# Antibody variants against a gingipain propeptide domain-containing protein

The target was a gingipain propeptide domain-containing protein from Pseudomonadota, or possibly one domain of it: MNRLLAASALLLGLAHAPYCSAEDLQKHPDVLSVEVRANGANRFDFDVTISSPYDTPQRYADGFRVSGTDGRNYGERKLLHDHATEQPFTRDLYDVDIPAGIRAVRVQARDQQYGYGGKTVEVALPGR

The starting antibody Fv, numbered sequentially along each chain, was: VH: QITLKESGPTLVKPTQTLTLTCTVSGFSLTDYDVHWIRQPPGKALEWLGVIYVNGRSDYNAAFMSRLTITKDNSKNQVVLTMNNMDPVDTATYYCARKGDDDYGLGYWGQGTLVTVSS VL: DIQMTQSPSSLSASVGDRVTITCKASQDINGRLAWYQQKPGKAPKLLIYDASNRHTGVPDRFSGSGYGTDFTFTISSLQPEDIATYFCQQQKGRTLTFGQGTKLEIK

The predicted pose of the binder on its target:
């Protein structure tokens, strides 16, 4: 719950129903940006920036995947703890084998409880 | 409880091949990459290479012509092989692992000094 | 390869002093920089990752900052047990490179 009522709460009361913040409704991490580099032989390195401001030690963004637009999975990165104090955060997935003929991929993050979802980023593969 | 331990010969003659084994405990080689680093006496740390979860390796370009890193997931062992040893290769050799989701090498073995001498 | 240049190569300070060590990358590494402490005969110990995050169990007197090419490591109040060599390391690319080290002595 993200509300800015601190200044008036004691004297004026809160006469209005509280608004739910987007963070209260967020069920999945959002991918904010992706940096991709070719390293030869159909291999690619990814640096993925993710926003999961709702993270706690008990429930957090626990992975991301690189897939084609047809849903084929080319690689996944597990995330093994919360990032509550490091938002947004960037993590890598290196040495991903992507077959010739694939020109772009999509990156999507995973919530420990709700699975894959949220905002995705589509990136062109360098040299393709 | 996460440990890495280097083992192998401590004395190698010039031109011989060095083989070092890193035995890991407290984590699986199917979940984490393992790095090799060395340090000549009194000098800087030098990254040698990495073996990835998927079994592929990458090497420091300065060593890639004579360096091989392999692993056996079921034995919890990572093996460094370096051909054509020279006295300048005298160093303490370490294996190391990153922390969870960190870009830092949070777990190091104790290191093993390898002396290359006639 | 990304080269890391560390300054100074050695320094001497008194207990309680503020100590600053710098590290410069030959290319932009964003914030992908770690700092290590190494005592004689021991493996390096990770102190700082991602330029500014303290590793688990590292005392508050150790801190780091920087982004891009210029990075700073600080000990806010030097303690006798902080005698060591300190290394920076970049982790932007596949090749990891270390600075040449800074030997820290107590006066």
């Amino acid at each position: 719950m993200n509300r800015l009522l601190a200044a008036s709460a004691l004297l004026l009361g809160l006469a209005h129903a509280p608004y739910c913040s987007a963070e209260d409704l967020q069920k999945h991490p959002d991918v904010l940006s992706v940096e991709v580099r070719a390293n030869g032989a159909n291999r690619f390195d990814f640096d993925v920036t993710i926003s999961s401001p709702y993270d706690t030690p008990q429930r957090y963004a626990d992975g991301f995947r690189v897939s084609g637009t047809d849903g084929r999975n080319y690689g996944e990165r597990k995330l093994l703890h919360d990032h509550a104090t490091e938002q947004p955060f960037t993590r890598d997935l290196y040495d991903v084998d992507i077959p010739a003929g694939i020109r772009a991929v999509r990156v999507q993050a995973r919530d420990q409880q709700y699975g894959y979802g949220g905002k995705t980023v589509e990136v062109a593969l360098p040299g393709r | 409880q996460i440990t890495l331990k280097e083992s192998g010969p401590t004395l190698v003659k010039p031109t011989q091949t060095l083989t070092l084994t890193c035995t890991v405990s407290g984590f699986s080689l199917t979940d984490y990459d393992v790095h090799w680093i060395r340090q000549p006496p009194g000098k800087a740390l030098e990254w040698l290479g990495v073996i990835y979860v998927n079994g592929r390796s990458d090497y420091n370009a300065a060593f890639m012509s004579r360096l091989t890193i392999t692993k056996d997931n079921s034995k919890n062992q990572v093996v460094l092989t370096m051909n054509n040893m020279d006295p300048v290769d005298t160093a303490t050799y370490y294996c190391a692992r990153k922390g969870d989701d960190d870009y830092g090498l949070g777990y190091w073995g104790q290191g093993t000094l390898v002396t290359v001498s006639s | 390869d990304i080269q890391m240049t560390q300054s100074p190569s050695s320094l001497s300070a008194s207990v309680g002093d503020r100590v600053t060590i710098t590290c410069k990358a030959s290319q932009d590494i964003n914030g992908r920089l770690a700092w290590y402490q190494q005592k004689p005969g021991k493996a390096p110990k990770l102190l700082i990752y991602d330029a500014s995050n303290r590793h688990t169990g590292v005392p508050d007197r150790f801190s780091g900052s920087g982004y891009g090419t210029d990075f700073t490591f600080t000990i806010s109040s030097l303690q006798p047990e902080d005698i060591a060599t300190y290394f920076c390391q970049q982790q932007k690319g596949r090749t990891l490179t270390f600075g040449q080290g800074t030997k820290l002595e107590i006066k």

Every structure and every change in binding described here was predicted, and none was measured.

## Step 1: Heavy-chain R56 to H and Y103 to D, light-chain G93 to T

We began with heavy-chain R to H at position 56 and Y to D at position 103, plus light-chain G to T at position 93. Predicted affinity rose sharply, and all three replacements were carried forward.

Heavy-chain R56 had formed salt bridges with target D95 and D97, but crowded the similarly charged R43. Histidine hydrogen-bonded to R43 and D95 instead. Heavy-chain D103 packed against target R91 and D92, as tyrosine had, and added a salt bridge to R77. Light-chain position 93 only grazed the target either way.

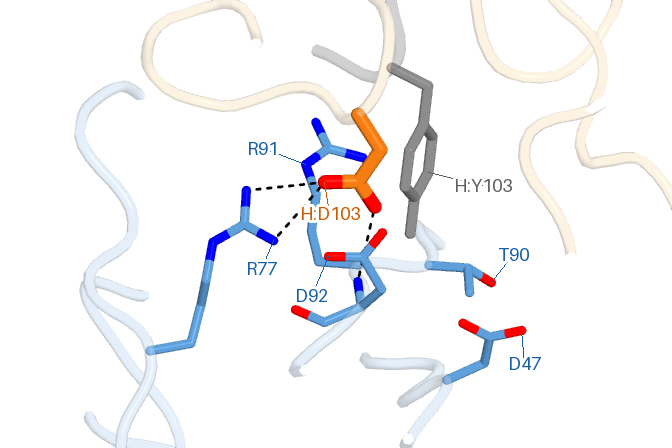
Heavy-chain Y to D at position 103, with the old side chain gray, the new one orange, and target residues including R77, R91 and D92 blue. Here and below, any dashes link polar atoms that lie close in one sampled model; some don't hold up in repeat predictions, and the text doesn't count them.

## Step 2: Heavy-chain K98 to A, D101 to T and D103 to R

Next came heavy-chain K to A at position 98, D to T at position 101 and D to R at position 103. This variant was predicted to bind far worse than the best design so far.

The three positions lost their salt bridges to target D92, R91 and R77, respectively. The new arginine sat near the positive target R91, and the antibody shifted. Any of these changes could have contributed.

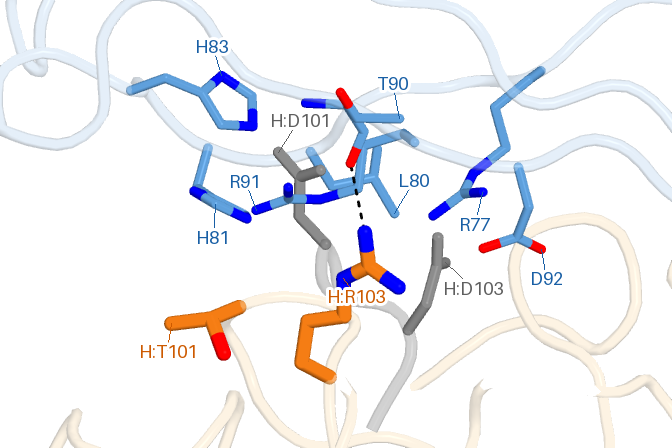
Heavy-chain D to T at position 101 and D to R at position 103, with target residues including R77, H81, R91 and D92.

## Step 3: Heavy-chain N54 to S and D58 to S, light-chain N53 to R

This step combined heavy-chain N to S at position 54 and D to S at position 58 with light-chain N to R at position 53. The calculation disfavored the set.

Heavy-chain S54 kept a hydrogen bond to target D95 and added one to R43, while heavy-chain S58 removed a negative charge near D95. Light-chain R53 rested against target E86, as asparagine had. That looked harmless, so the cost may have lain elsewhere, such as the lost hydrogen bond between light-chain N30 and target E35.

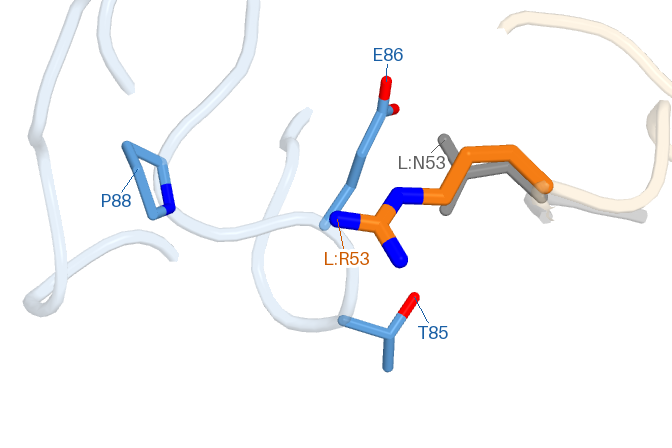
Light-chain N to R at position 53, with target T85, E86 and P88.

## Step 4: Light-chain R32 to N

With light-chain R to N at position 32, the antibody was expected to be a much weaker binder.

Arginine had lain against target T90, hydrogen-bonded to its backbone and formed a salt bridge with D92. Asparagine, shorter and neutral, presumably could not do all that, though the variant could not be placed reliably on the target.

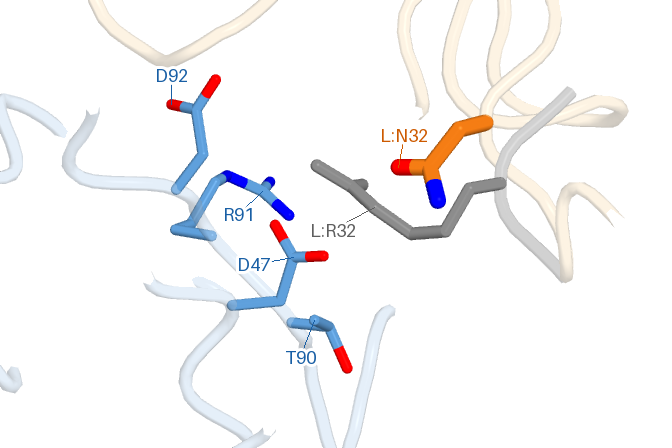
Light-chain R to N at position 32, with target D47, T90, R91 and D92.

## Step 5: Heavy-chain Y32 to R and D103 to P, light-chain Y49 to K

Here the replacements were heavy-chain Y to R at position 32 and D to P at position 103, with light-chain Y to K at position 49. Predicted affinity fell steeply.

There were three suspects. Heavy-chain R32 put a positive charge near target R77, where tyrosine had merely brushed L80. Proline lost the aspartate's contacts, including the R77 salt bridge. Light-chain K49 gave up tyrosine's packing and hydrogen bond with target E86.

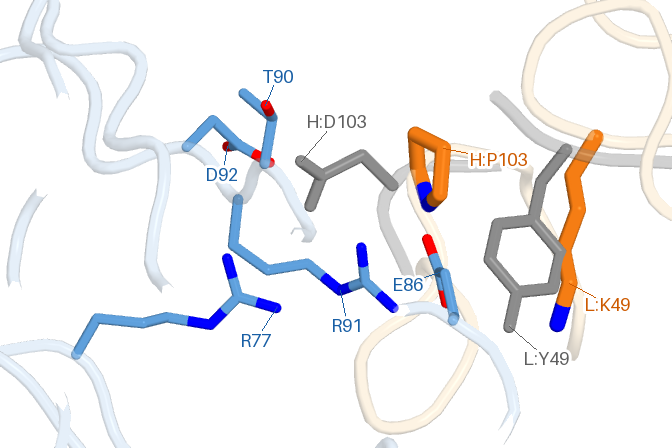
Heavy-chain D to P at position 103 and light-chain Y to K at position 49, with target residues including R77, E86 and D92.

## Step 6: Heavy-chain D103 to Y

Heavy-chain D to Y at position 103 restored the starting residue, and was computed to be strongly unfavorable.

Tyrosine still packed against target R91 and D92, and hydrogen-bonded to D47, but the R77 salt bridge was gone. This isolated one part of step 1: the aspartate mattered in its own right, probably through that charge pairing.

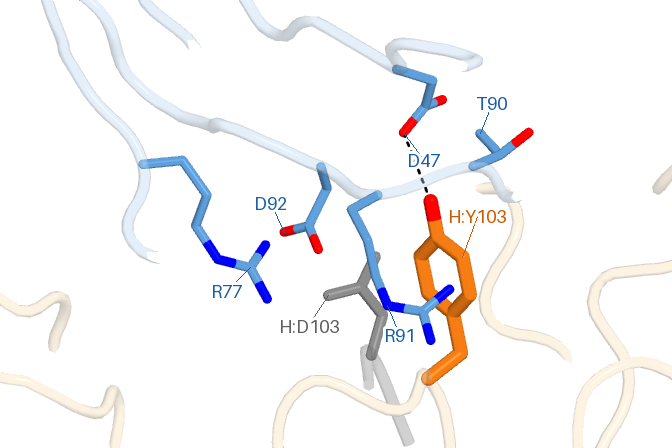
Heavy-chain D to Y at position 103, with target D47, R77, T90, R91 and D92.

## Step 7: Heavy-chain N54 to S

Heavy-chain N to S at position 54 was then tried alone. It was predicted to bind better and became the best design so far.

Both side chains hydrogen-bonded to target D95. Elsewhere, heavy-chain D58 gained a hydrogen bond to target N39, while light-chain R94 lost its salt bridge to target D95. The smaller serine may have let its neighbors settle better.

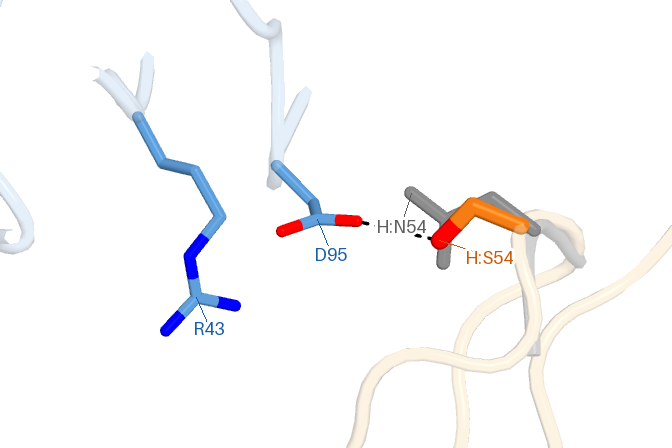
Heavy-chain N to S at position 54, with target R43 and D95.

## Step 8: Heavy-chain D101 to Y and D102 to E, light-chain T93 to Y

We moved on to heavy-chain D to Y at position 101 and D to E at position 102, with light-chain T to Y at position 93. Predicted affinity was essentially unchanged, and the set was not kept.

Heavy-chain Y101 lost the salt bridge to target R91 and much of the hydrogen bonding, but still packed against H81. Heavy-chain position 102 stayed peripheral. Light-chain Y93 gained packing against target R37, so gains may have offset losses.

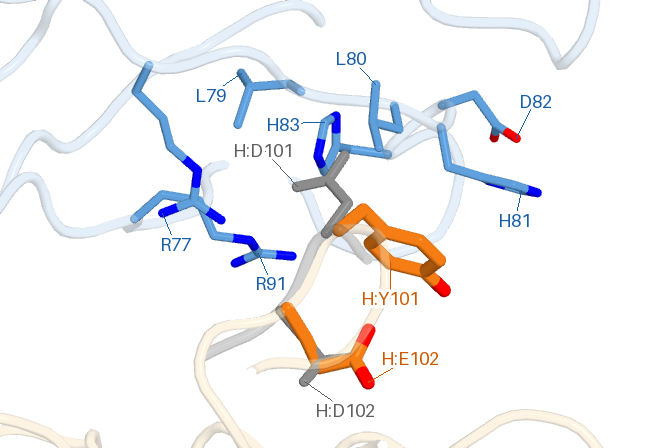
Heavy-chain D to Y at position 101 and D to E at position 102, with target residues including R77, H81 and R91.

## Step 9: Heavy-chain D58 to S and D102 to L, light-chain N53 to R

Heavy-chain D to S at position 58 and D to L at position 102 accompanied light-chain N to R at position 53. The combination was heavily disfavored by the calculation.

Serine gave up a hydrogen bond to target N39 and a salt bridge to R43. Leucine, like the aspartate before it, made little contact, and arginine added a hydrogen bond to the backbone of target T85. Meanwhile, heavy-chain D103 lost its packing against target R91 and D92.

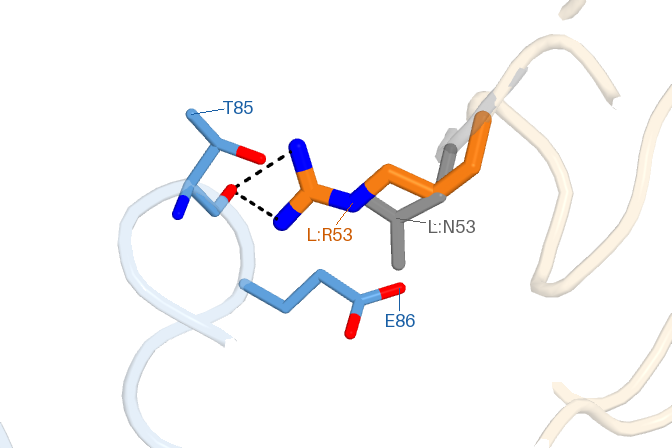
Light-chain N to R at position 53, with target T85 and E86.

## Step 10: Heavy-chain D102 to L

On its own, heavy-chain D to L at position 102 was computed to be favorable, and it was carried forward.

Aspartate had only skimmed target R77 and R91, whereas leucine's backbone hydrogen-bonded to R77. The benefit may therefore have come from how the loop sat. It also suggested that the trouble in steps 3 and 9 involved one or both of the replacements they shared.

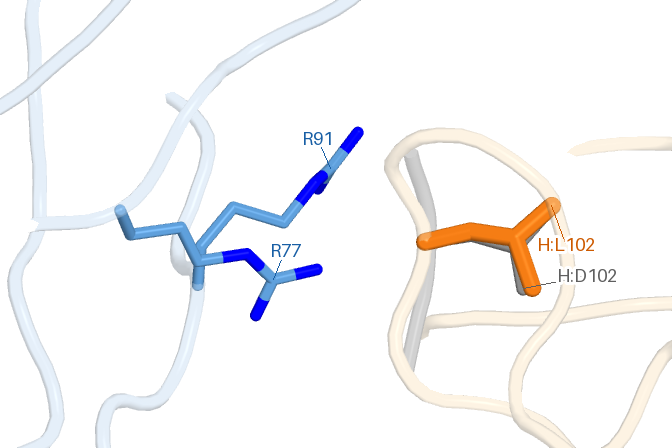
Heavy-chain D to L at position 102, with target R77 and R91.

## Step 11: Light-chain R94 to M

After light-chain R to M at position 94, predicted affinity fell a long way.

Arginine had hydrogen-bonded to target N39 and packed against N39 and Y94. Methionine, lacking that charged tip, hardly reached the target. The salt bridge between heavy-chain D103 and target R77 also vanished, suggesting that the disturbance spread.

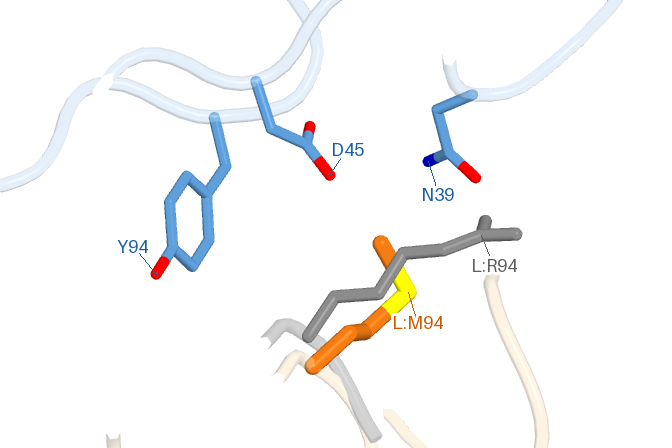
Light-chain R to M at position 94, with target N39, D45 and Y94.

## Step 12: Heavy-chain D101 to S

Heavy-chain D to S at position 101 gave a variant predicted to bind far worse.

Aspartate had hydrogen-bonded to the target loop at L80, H81 and H83 while pairing with R91. Serine made only glancing contacts, and the antibody shifted. The threonine variant had also lost this loop, whereas tyrosine had kept hold of H81, so reaching the loop may have mattered more than charge alone.

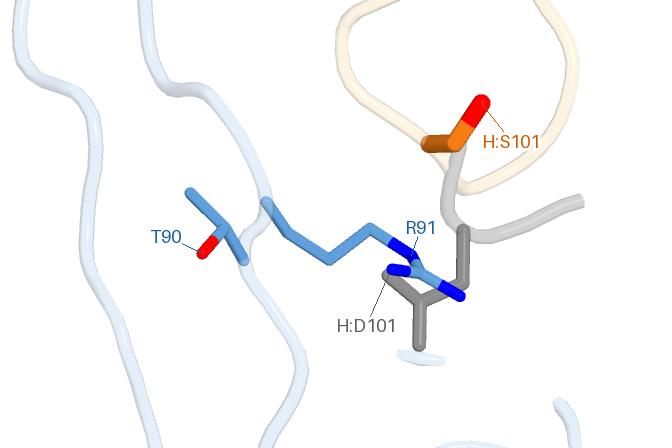
Heavy-chain D to S at position 101, with target T90 and R91 and the old binder laid onto the new pose.

## Step 13: Heavy-chain K98 to W

The calculation strongly disfavored heavy-chain K to W at position 98.

Lysine had formed a salt bridge with target D92, despite lying near R77. Tryptophan removed the charge and added bulk. Either could have hurt, but no dependable model of the complex emerged to show which.

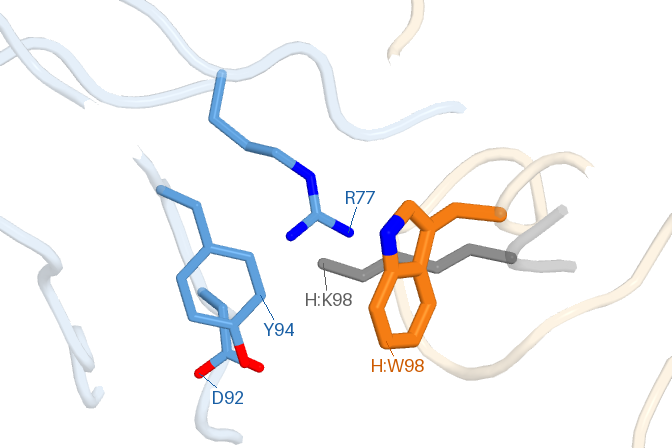
Heavy-chain K to W at position 98, with target R77, D92 and Y94.

## Step 14: Light-chain Q91 to Y

With light-chain Q to Y at position 91, the antibody was expected to be a stronger binder, and the replacement was kept.

Both residues scarcely met target Y94, so direct contact did not explain the gain. The effect may have been indirect: heavy-chain Y52 gained packing against target Y94, and light-chain N53 a hydrogen bond to target E86. Heavy-chain L102, however, lost its backbone bond to target R77.

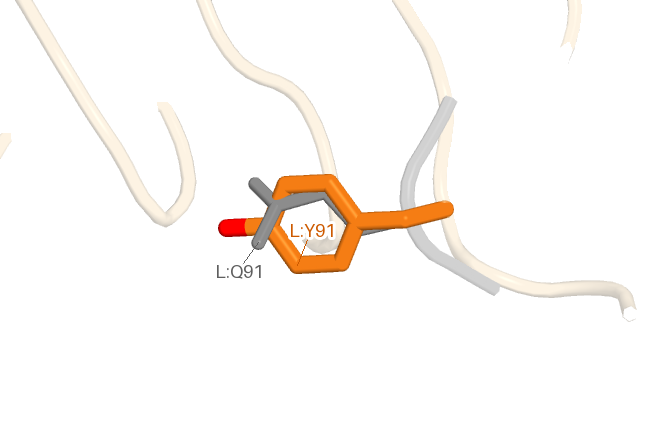
Light-chain Q to Y at position 91, with no target residue close enough to be drawn.

## The combined replacements and what the predictions favored

Step 14 gave the best design overall, predicted to bind far better than the start. It carried heavy-chain S54, H56, L102 and D103, with light-chain Y91 and T93.

Its sequence was: VH: QITLKESGPTLVKPTQTLTLTCTVSGFSLTDYDVHWIRQPPGKALEWLGVIYVSGHSDYNAAFMSRLTITKDNSKNQVVLTMNNMDPVDTATYYCARKGDDLDGLGYWGQGTLVTVSS VL: DIQMTQSPSSLSASVGDRVTITCKASQDINGRLAWYQQKPGKAPKLLIYDASNRHTGVPDRFSGSGYGTDFTFTISSLQPEDIATYFCQQYKTRTLTFGQGTKLEIK

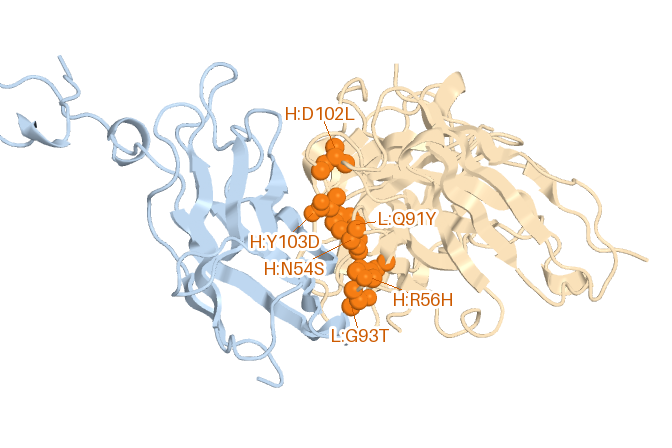
The whole final complex, with the target pale blue, the binder pale orange and side chains that differ from the start as orange spheres.

So what did this target want? The predictions favored charges matched to its mixed surface. On the heavy chain, that meant aspartate at 103 facing target R77, aspartate at 101 spanning target R91 and the H81 loop, and lysine at 98 facing target D92. On the light chain, it meant arginine at 32 against target T90 and D92, and at 94 against target N39 and Y94.

Around that core, they favored a small polar serine at heavy-chain 54, a nonpolar leucine at heavy-chain 102 and an aromatic tyrosine at light-chain 91. Heavy-chain H56 and D58 and light-chain Y49, N53 and T93 were tested only in combinations, so their individual value remained uncertain.

The predictions argued against neutral replacements for the core lysine and arginines, losing the acid at heavy-chain 103, and small neutral side chains at heavy-chain 101. More tentatively, they argued against adding positive charge beside target R43, R77 or R91.